# Side-chain changes in a nanobody designed against a Niveispirillum DUF4878 protein

The starting design was a nanobody (VHH) modelled against a DUF4878 domain-containing protein from Niveispirillum.

Starting nanobody: QLQLVESGGGLVQAGGSMRLSCAASRNIDNNSMGWHRQAPGKQRELVAKIFLSTATYADSVKGRFTISRDNTKNTVYLQMNSLKVEDTAVYYCAALNISTVQYYWGQGTQVTVSS

Target: MKMTTMGGRMLAAVSLLALAGCGGEPSEGDMRDALQAQIDQANKMAAAYGATGAKTVLEDFKKVGCAKAEGTAAYACTVTVRMKGPMVDASGTTEMRFAKGEDGWVVVQ

Folding the sequences together gives this model.
């Protein structure tokens, strides 16, 4: 039986192979590290603009799940995050996209 | 990329009011929006931020300034009342995309409060 296409939508057509996410999608640690690198870059940029007050800090991160994004090499992942900083003080569930880069996973648009 | 353009700054007497606007070049629904200011010789400081319907203010402006947003117009406002000479600064609009954690900054608009 053949699976139709990647992209986070699955129609059960039968004895299909369930997509095993373990080899292709980012782990929770991969995603946390990618997000932390983005936060570090954002803090560096804010300081360059003269905003030297409190930094954005990642206080909690949990992977809820991922699906391959249609037509891309990225994964669209649902995550629960807690972030605190000068422009954010919130926790909640949101979608973030991750792609494998040369030096590990990165957050992408 | 997201571009932010401030307007509405200028000269105002102490005790007066002024409204700043920040026009975003695209949808801001997924952004925390805020205003920062930088007075001569000082570091840039947060004035107000708003995400969804929750607004937060620096102690120095609480009760005098109000941040609001109109997502259908991709615009953020800062209503400044009871202005003081100490409010004189360049005011910058800022955005933080909560899904990518990218910051965007406007060019700033000068606010000068004369005694």
């Amino acid at each position: 039986m053949k699976m139709t296409t990647m992209g986070g939508r699955m129609l059960a057509a039968v004895s299909l192979l369930a997509l095993a996410g373990c080899g292709g999608e980012p782990s929770e640690g991969d995603m946390r590290d990618a997000l932390q690198a983005q936060i570090d870059q954002a803090n560096k940029m804010a300081a360059a603009y003269g905003a030297t007050g409190a930094k954005t800090v990642l206080e909690d991160f949990k992977k809820v799940g991922c699906a391959k994004a249609e037509g891309t090499a990225a994964y669209a992942c649902t995550v629960t995050v807690r972030m605190k900083g000068p422009m954010v003080d919130a926790s909640g569930t949101t979608e973030m996209r991750f792609a494998k880069g040369e030096d590990g996973w990165v957050v992408v648009q | 990329q997201l571009q932010l353009v401030e307007s509405g700054g200028g000269l105002v007497q102490a005790g007066g009011s002024m409204r700043l606007s920040c026009a975003a070049s695209r949808n801001i629904d997924n952004n925390s929006m805020g205003w920062h200011r930088q007075a001569p010789g000082k570091q840039r400081e947060l004035v107000a931020k708003i995400f969804l319907s929750t607004a937060t203010y620096a102690d120095s402006v609480k009760g005098r300034f109000t941040i609001s947003r109109d997502n259908t117009k991709n615009t953020v406002y800062l209503q400044m009342n009871s202005l003081k000479v100490e409010d004189t600064a360049v005011y910058y609009c800022a955005a933080l995309n909560i899904s990518t954690v990218q910051y965007y900054w406007g060019q700033g608009t000068q606010v000068t409060v004369s005694s």

All structures and binding effects here came from computation, and none was measured. Numbering is sequential along each chain and follows no antibody scheme.

The nanobody gathered around a target loop bearing Pro86 and Met87. Binder His36, Lys49, Ala94, Leu96 and Tyr103 lay against Met87, while binder Ser32 hydrogen-bonded to its backbone. CDR3 also reached the target helix carrying Gln38, Ile39 and Ala42, and a strand at Glu95. In the nanobody framework, Gln43, Arg44 and Trp105 met the target stretch from Tyr49 to Thr52. This design served as the first lead.

## p.Val101Ala

Val101 in CDR3, which rested against target Gln38 and Ile39, was shortened to alanine. The design scored about level with the current lead and was not kept. Alanine still touched both residues, although binder Thr100 lost its backbone hydrogen bond to Gln38. Valine's extra methyl groups apparently added little.

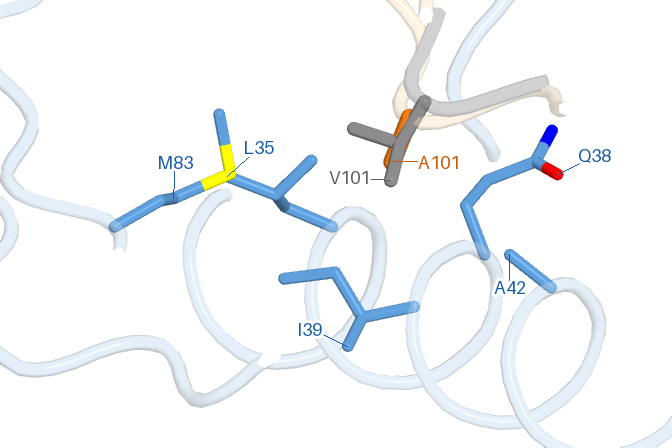
The p.Val101Ala change near target Gln38 and Ile39, with the old side chain gray, the new one orange and target residues blue. Here and below, any dashes link polar atoms that lie close in one sampled model; the text counts only contacts that most of the models share.

## p.Gly34Arg

Arginine replaced Gly34, a CDR1 residue that only grazed target Met87. By the model, this design was far less likely to bind. No reliable pose emerged, plausibly because a long, charged side chain had no room beside the nonpolar methionine.

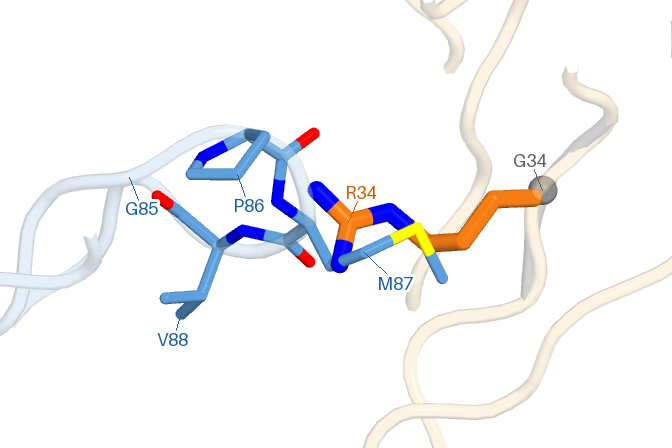
The p.Gly34Arg change, overlaid on the lead's pose, near target Pro86, Met87 and Val88.

## p.Ser32Arg

Ser32 in CDR1, hydrogen-bonded to the backbone of target Met87, became arginine. The result was far inferior by the score and could not be placed with confidence. Arginine can donate hydrogen bonds, but was probably too long to reproduce this one.

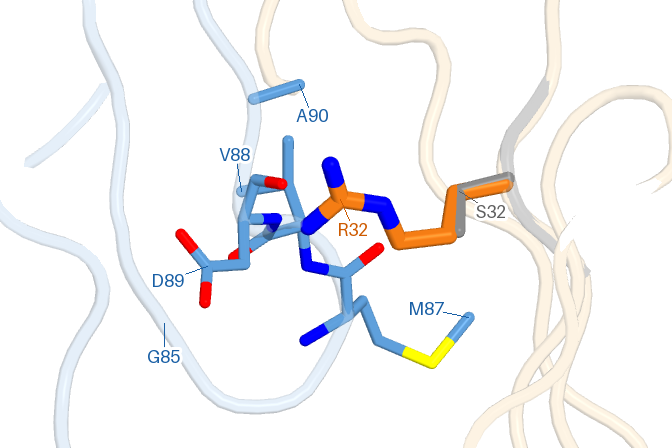
The p.Ser32Arg change, overlaid on the lead's pose, near target Met87, Val88 and Asp89.

## p.Tyr103Phe

Tyr103 in CDR3 lay against target Ala42 and Met87 and hydrogen-bonded to Thr56. Changing it to phenylalanine made binding less likely, by the model, and left the pose uncertain. Because only the hydroxyl was removed, a ring here may have needed that polar link to sit well.

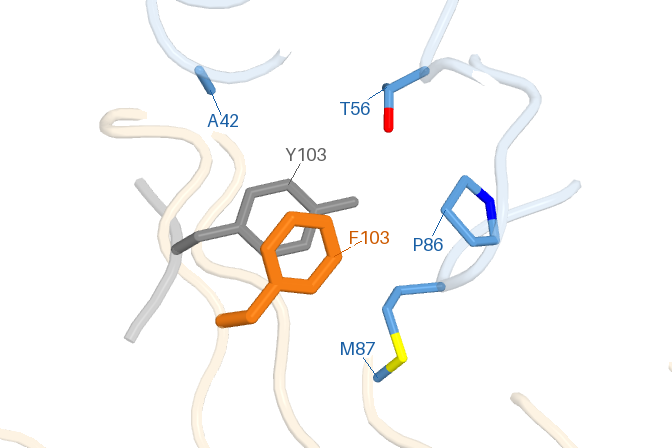
The p.Tyr103Phe change among target Ala42, Thr56, Pro86 and Met87.

## p.Leu96Phe + p.Ser99Phe + p.Val101Ala

Three CDR3 residues changed together. Leu96 had touched target Met87 and Val88, Ser99 had hydrogen-bonded to the backbone of target Glu95, and Val101 had met target Gln38 and Ile39. By the score, the combination was far inferior, and it gave no dependable pose. Since p.Val101Ala alone had been neutral, the bulk of one or both phenylalanines was the likelier cause.

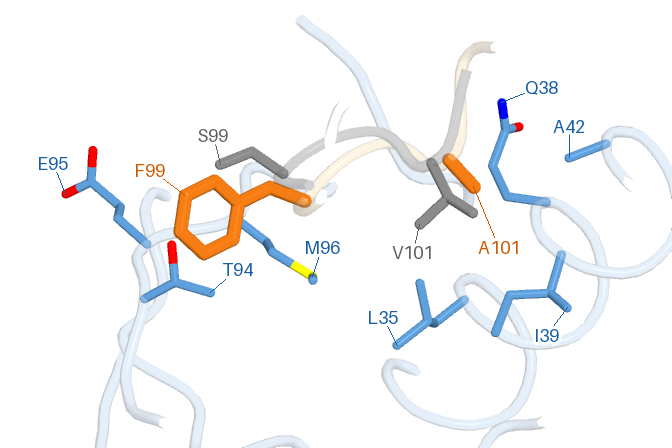
The p.Ser99Phe and p.Val101Ala changes, overlaid on the lead's pose, near target Gln38, Ile39 and Glu95.

## p.Lys49Ile + p.Ala95Tyr + p.Ser99Tyr

Isoleucine replaced CDR2 Lys49, which hydrogen-bonded to the backbone of target Gly85 and lay along Pro86 and Met87. In CDR3, tyrosines replaced Ala95, which skimmed target Met87, and Ser99, the partner of the target Glu95 backbone. The model rated binding far less likely and found no convincing arrangement. Lost hydrogen bonds or crowding by the rings could each have contributed, but their effects could not be separated.

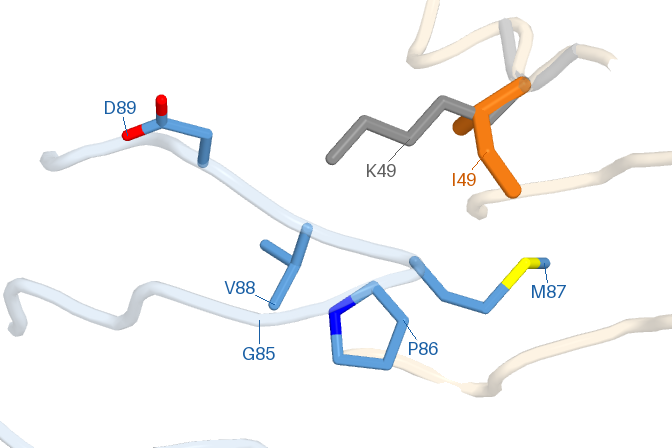
The p.Lys49Ile change, overlaid on the lead's pose, near target Gly85, Pro86 and Met87.

## p.Ser32Met

Methionine was placed at binder position 32, where serine bonded to the backbone of target Met87. This design was far inferior by the score, with its placement unresolved. Although flexible and uncharged, methionine added length and offered no hydroxyl, and either difference may have mattered.

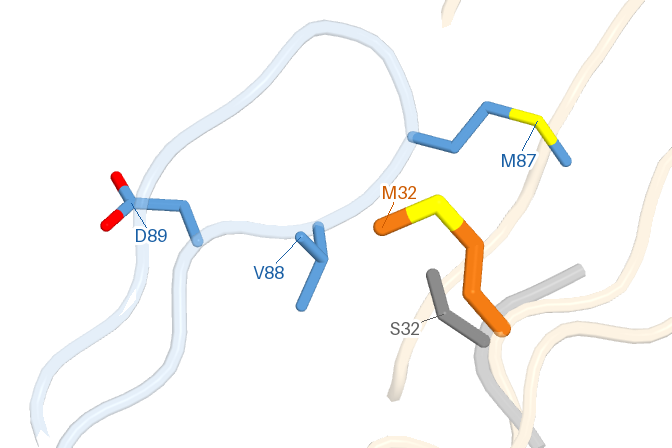
The p.Ser32Met change beside target Met87, Val88 and Asp89.

## p.Lys49Gly

Glycine removed the side chain of binder Lys49, which had contacted target Gly85, Pro86 and Met87. Binding became less likely, by the model. No trustworthy pose was available, but the change presumably left this part of the target uncovered and may have loosened CDR2.

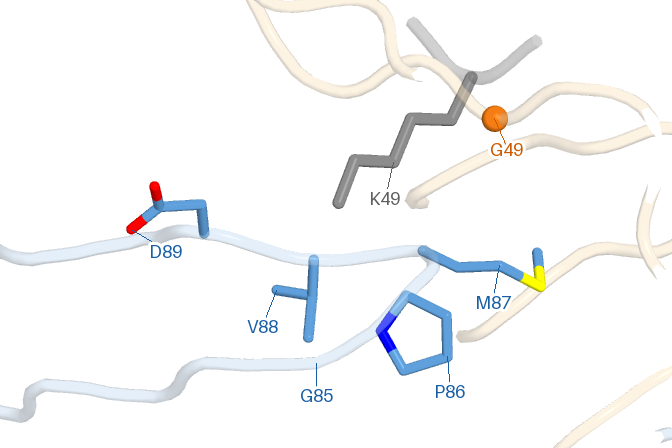
The p.Lys49Gly change alongside target Gly85 to Asp89.

## p.Asp29Ile + p.Ser99Thr + p.Gln102Pro

This design altered CDR1 Asp29, which had no consistent target contact, and two CDR3 residues: Ser99, bonded to the target Glu95 backbone, and Gln102, which brushed target Gln38. It scored far below the current lead and lacked a reliable pose. Proline may have distorted CDR3, or threonine's branch may have fitted poorly against the strand, but no single change could be blamed.

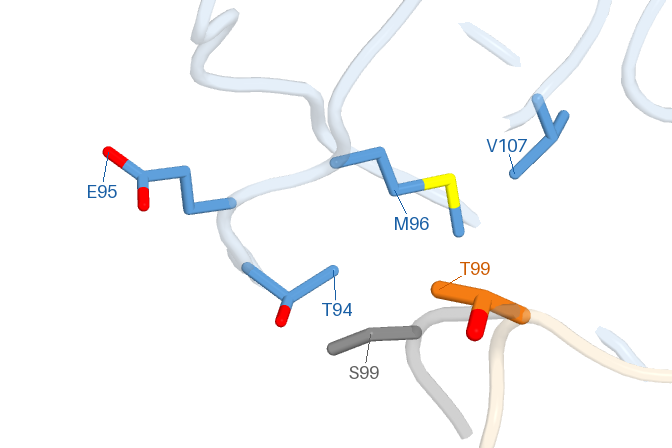
The p.Ser99Thr change, overlaid on the lead's pose, near target Thr94, Glu95, Met96 and Val107.

## p.Ser32Asn

Binder Ser32, the hydrogen-bond partner of the target Met87 backbone, was exchanged for asparagine. The model judged the design far less likely to bind and could not settle its position. Polarity alone seemed insufficient, perhaps because an amide needs more room and a different geometry than a hydroxyl.

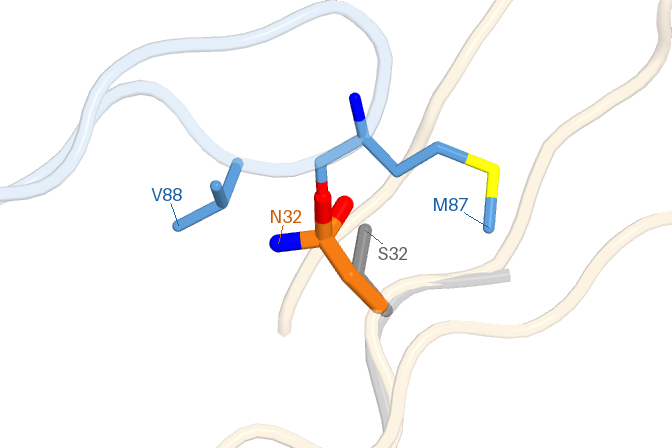
The p.Ser32Asn change next to target Met87 and Val88.

## p.Arg26Val

Valine replaced Arg26, a CDR1 residue without any lasting contact with the target. The score was essentially unchanged, and the lead stayed as it was. Val26 likewise found no steady partner. Binder Val101 gained a contact with target Leu35, to no evident benefit.

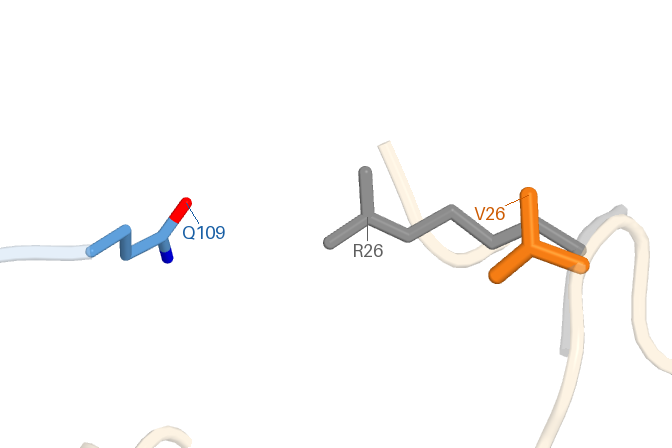
The p.Arg26Val change, shown with target Gln109.

## p.Ser32Val

Valine took the place of binder Ser32 and its hydroxyl at the target Met87 backbone. By the score the design was far inferior, and its pose was in doubt. Valine is fairly compact, but its branched hydrocarbon side chain cannot form a hydrogen bond, a likely reason for the decline.

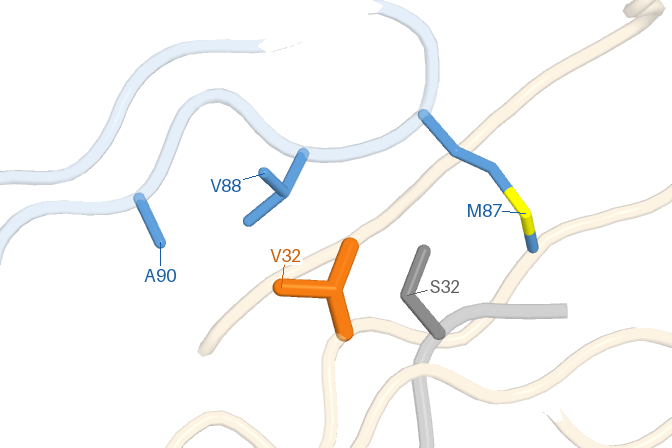
The p.Ser32Val change near target Met87, Val88 and Ala90.

## p.Lys49Phe

Binder Lys49, which bonded to the target Gly85 backbone and touched Pro86 and Met87, became phenylalanine. The design was about as likely to bind as the current lead, by the model, and was not adopted. The hydrogen bond disappeared, but the ring covered target Pro86, Met87, Val88 and Asp89. Broader packing apparently compensated in a way that glycine could not.

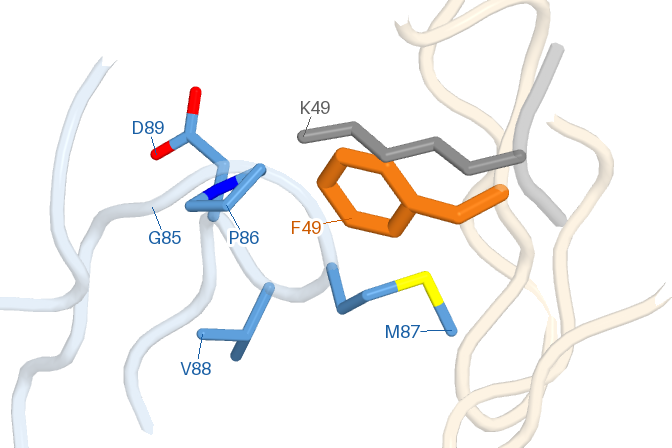
The p.Lys49Phe change alongside target Gly85 to Asp89.

## p.Gly34Met

Methionine was introduced at binder Gly34, at the edge of contact with target Met87. The design proved inferior by the score and had no well-defined pose. The penalty was smaller than with arginine, suggesting that bulk was unwelcome here and charged bulk more so.

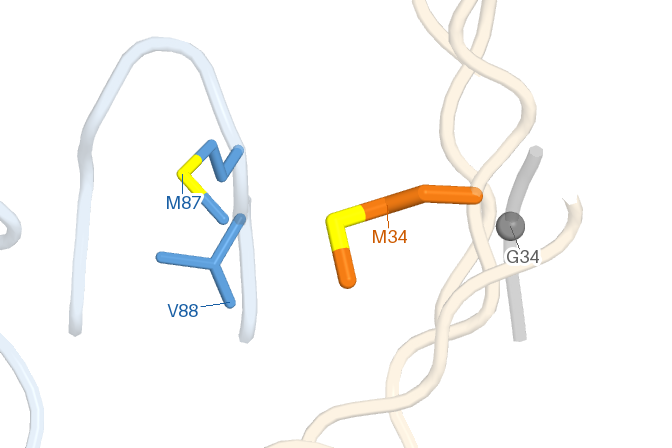
The p.Gly34Met change beside target Met87 and Val88.

## p.Ser99Ala

Alanine removed the hydroxyl of CDR3 Ser99, a residue hydrogen-bonded to the backbone of target Glu95. The model found this design less likely to bind and did not place it securely. The polar link probably helped hold CDR3 against the target strand.

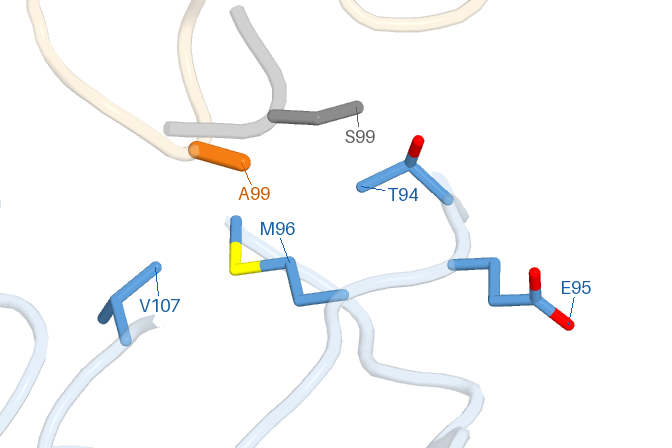
The p.Ser99Ala change near target Thr94, Glu95, Met96 and Val107.

## p.Ser32Asp

Aspartate was substituted for binder Ser32, which bonded to the target Met87 backbone. Binding was far less likely, by the model, and no credible pose resulted. A carboxylate is larger than a hydroxyl, costly to bury and normally unable to donate a hydrogen bond. Like the earlier replacements, it suggested that both serine's size and its hydroxyl mattered.

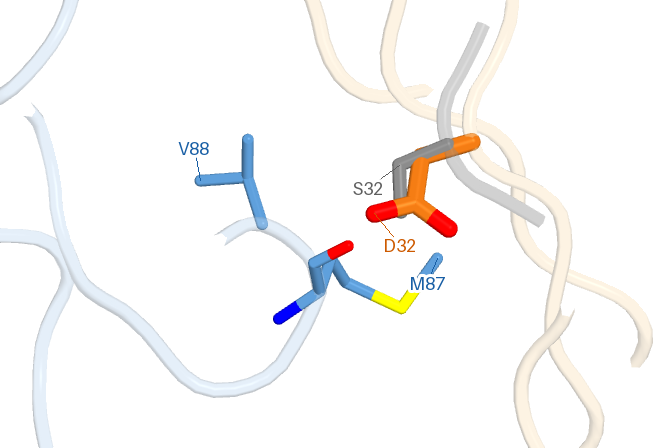
The p.Ser32Asp change next to target Met87 and Val88.

## p.Leu52Glu

Leu52 in CDR2, which made no persistent target contact, became glutamate. The design was far superior by the score and became the current lead. Glu52 had no steady partner either, and binder Ala94 lost its contact with target Met87. The contacts therefore did not explain the gain.

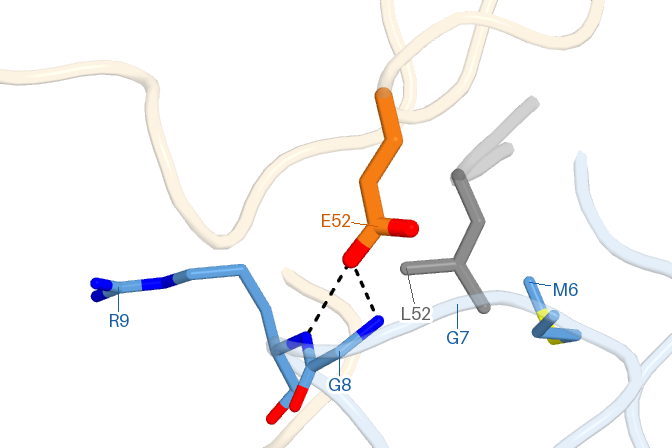
The p.Leu52Glu change, shown with target Met6, Gly7, Gly8 and Arg9.

## p.Leu96Phe + p.Ser99Asn + p.Val101Ala

Three CDR3 changes were made to the lead carrying Glu52. In that complex, Leu96 touched target Met87 and Val88, while Ser99 only brushed target Met96 and Val107. Val101 rested on target Leu35, Ile39 and Met83, and its backbone hydrogen-bonded to Gln38. By the model, the new design was more likely to bind, and all three changes were carried forward.

Phe96 kept leucine's partners and also reached target Thr56 and Met83. Asn99 hydrogen-bonded to target Thr94 and the Glu95 backbone, while Ala101 touched only target Gln38. The ring plausibly filled a largely nonpolar patch while the amide secured the strand. The earlier, similar combination had phenylalanine at position 99, so the contrast fitted a need for a compact polar residue there. That design also lacked Glu52, however, so no change was isolated.

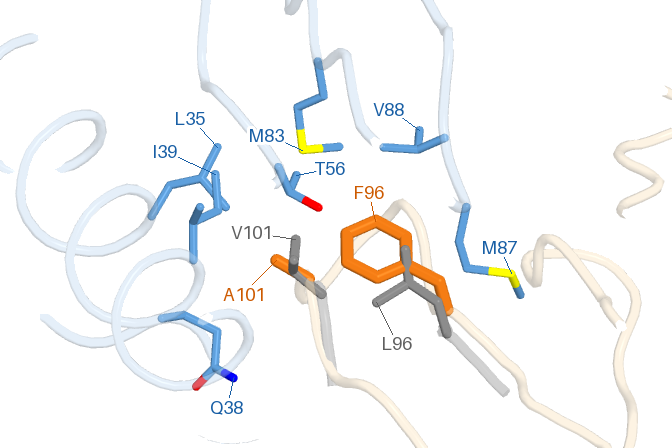
The p.Leu96Phe and p.Val101Ala changes among target Gln38, Ile39, Thr56, Met83, Met87 and Val88.

## p.Tyr103Ala

Alanine replaced CDR3 Tyr103, which in the current lead touched target Ala42 and Met87 but no longer hydrogen-bonded to Thr56. Far superior by the score, this design took over as lead.

Ala103 kept both contacts, and the surrounding interface shifted. Binder Ser32 gained a contact with target Val88, and binder Phe51 with target Ala90. Binder His36 moved from target Met87 to Pro86, while binder Lys49 lost its contact with Met87 and a hydrogen bond to the Pro86 backbone. Removing the ring may have let the target loop settle differently. This agreed with p.Tyr103Phe if a ring without its hydrogen bond was mostly an obstacle, although the two changes were made on different leads.

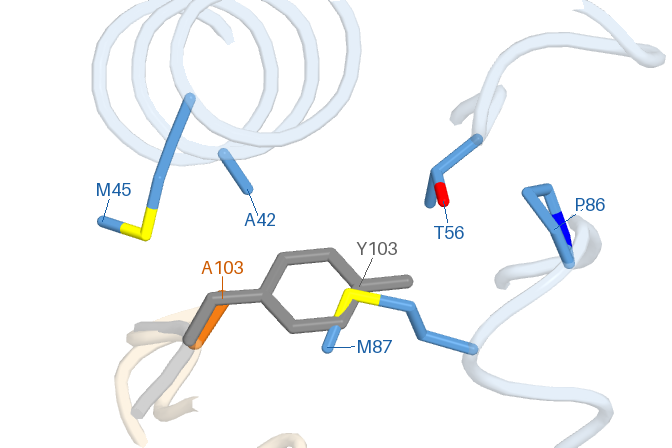
The p.Tyr103Ala change among target Ala42, Met45, Thr56, Pro86 and Met87.

## The final design and what the predictions favored

The best design carried p.Leu52Glu + p.Leu96Phe + p.Ser99Asn + p.Val101Ala + p.Tyr103Ala. By the model, it was far more likely to bind than the starting design, and its interface was predicted with confidence.

Final nanobody: QLQLVESGGGLVQAGGSMRLSCAASRNIDNNSMGWHRQAPGKQRELVAKIFESTATYADSVKGRFTISRDNTKNTVYLQMNSLKVEDTAVYYCAAFNINTAQAYWGQGTQVTVSS

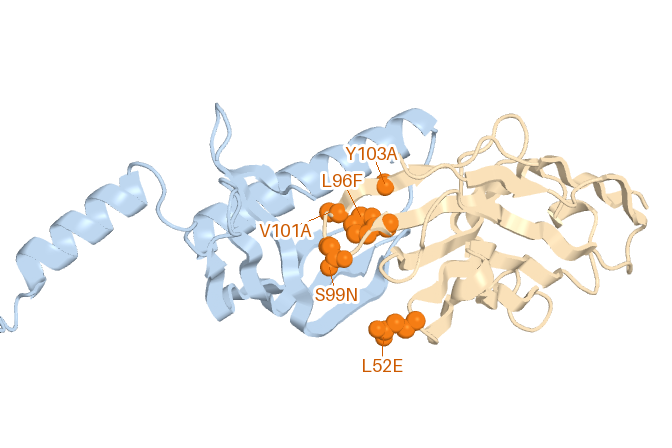
The whole final complex, with the target pale blue, the binder pale orange and side chains that differ from the start as orange spheres.

The predictions favored a close fit around target Met87. That meant serine at binder position 32 to bond with the target backbone, glycine at 34 and, in the final setting, a small alanine at 103. Position 49 appeared to need a substantial side chain, with lysine and phenylalanine about equal in the starting design. Glutamate was strongly favored over leucine at 52, for reasons the contacts did not reveal.

In CDR3, the predictions favored as a set an aromatic residue at 96 against target Met83, Met87 and Val88, a compact hydrogen-bonding residue at 99 against target Thr94 and Glu95, and alanine at 101. Binder Thr100 and Gln102 hydrogen-bonded to target Gln38. Framework Gln43, Arg44 and Trp105 held the target region from Met45 to Thr52, although their importance was not tested.

The changes to avoid, by the model, were replacing binder Ser32, adding bulk at 34, removing the side chain at 49, giving up hydrogen bonding at 99, and leaving a ring without its hydroxyl at 103.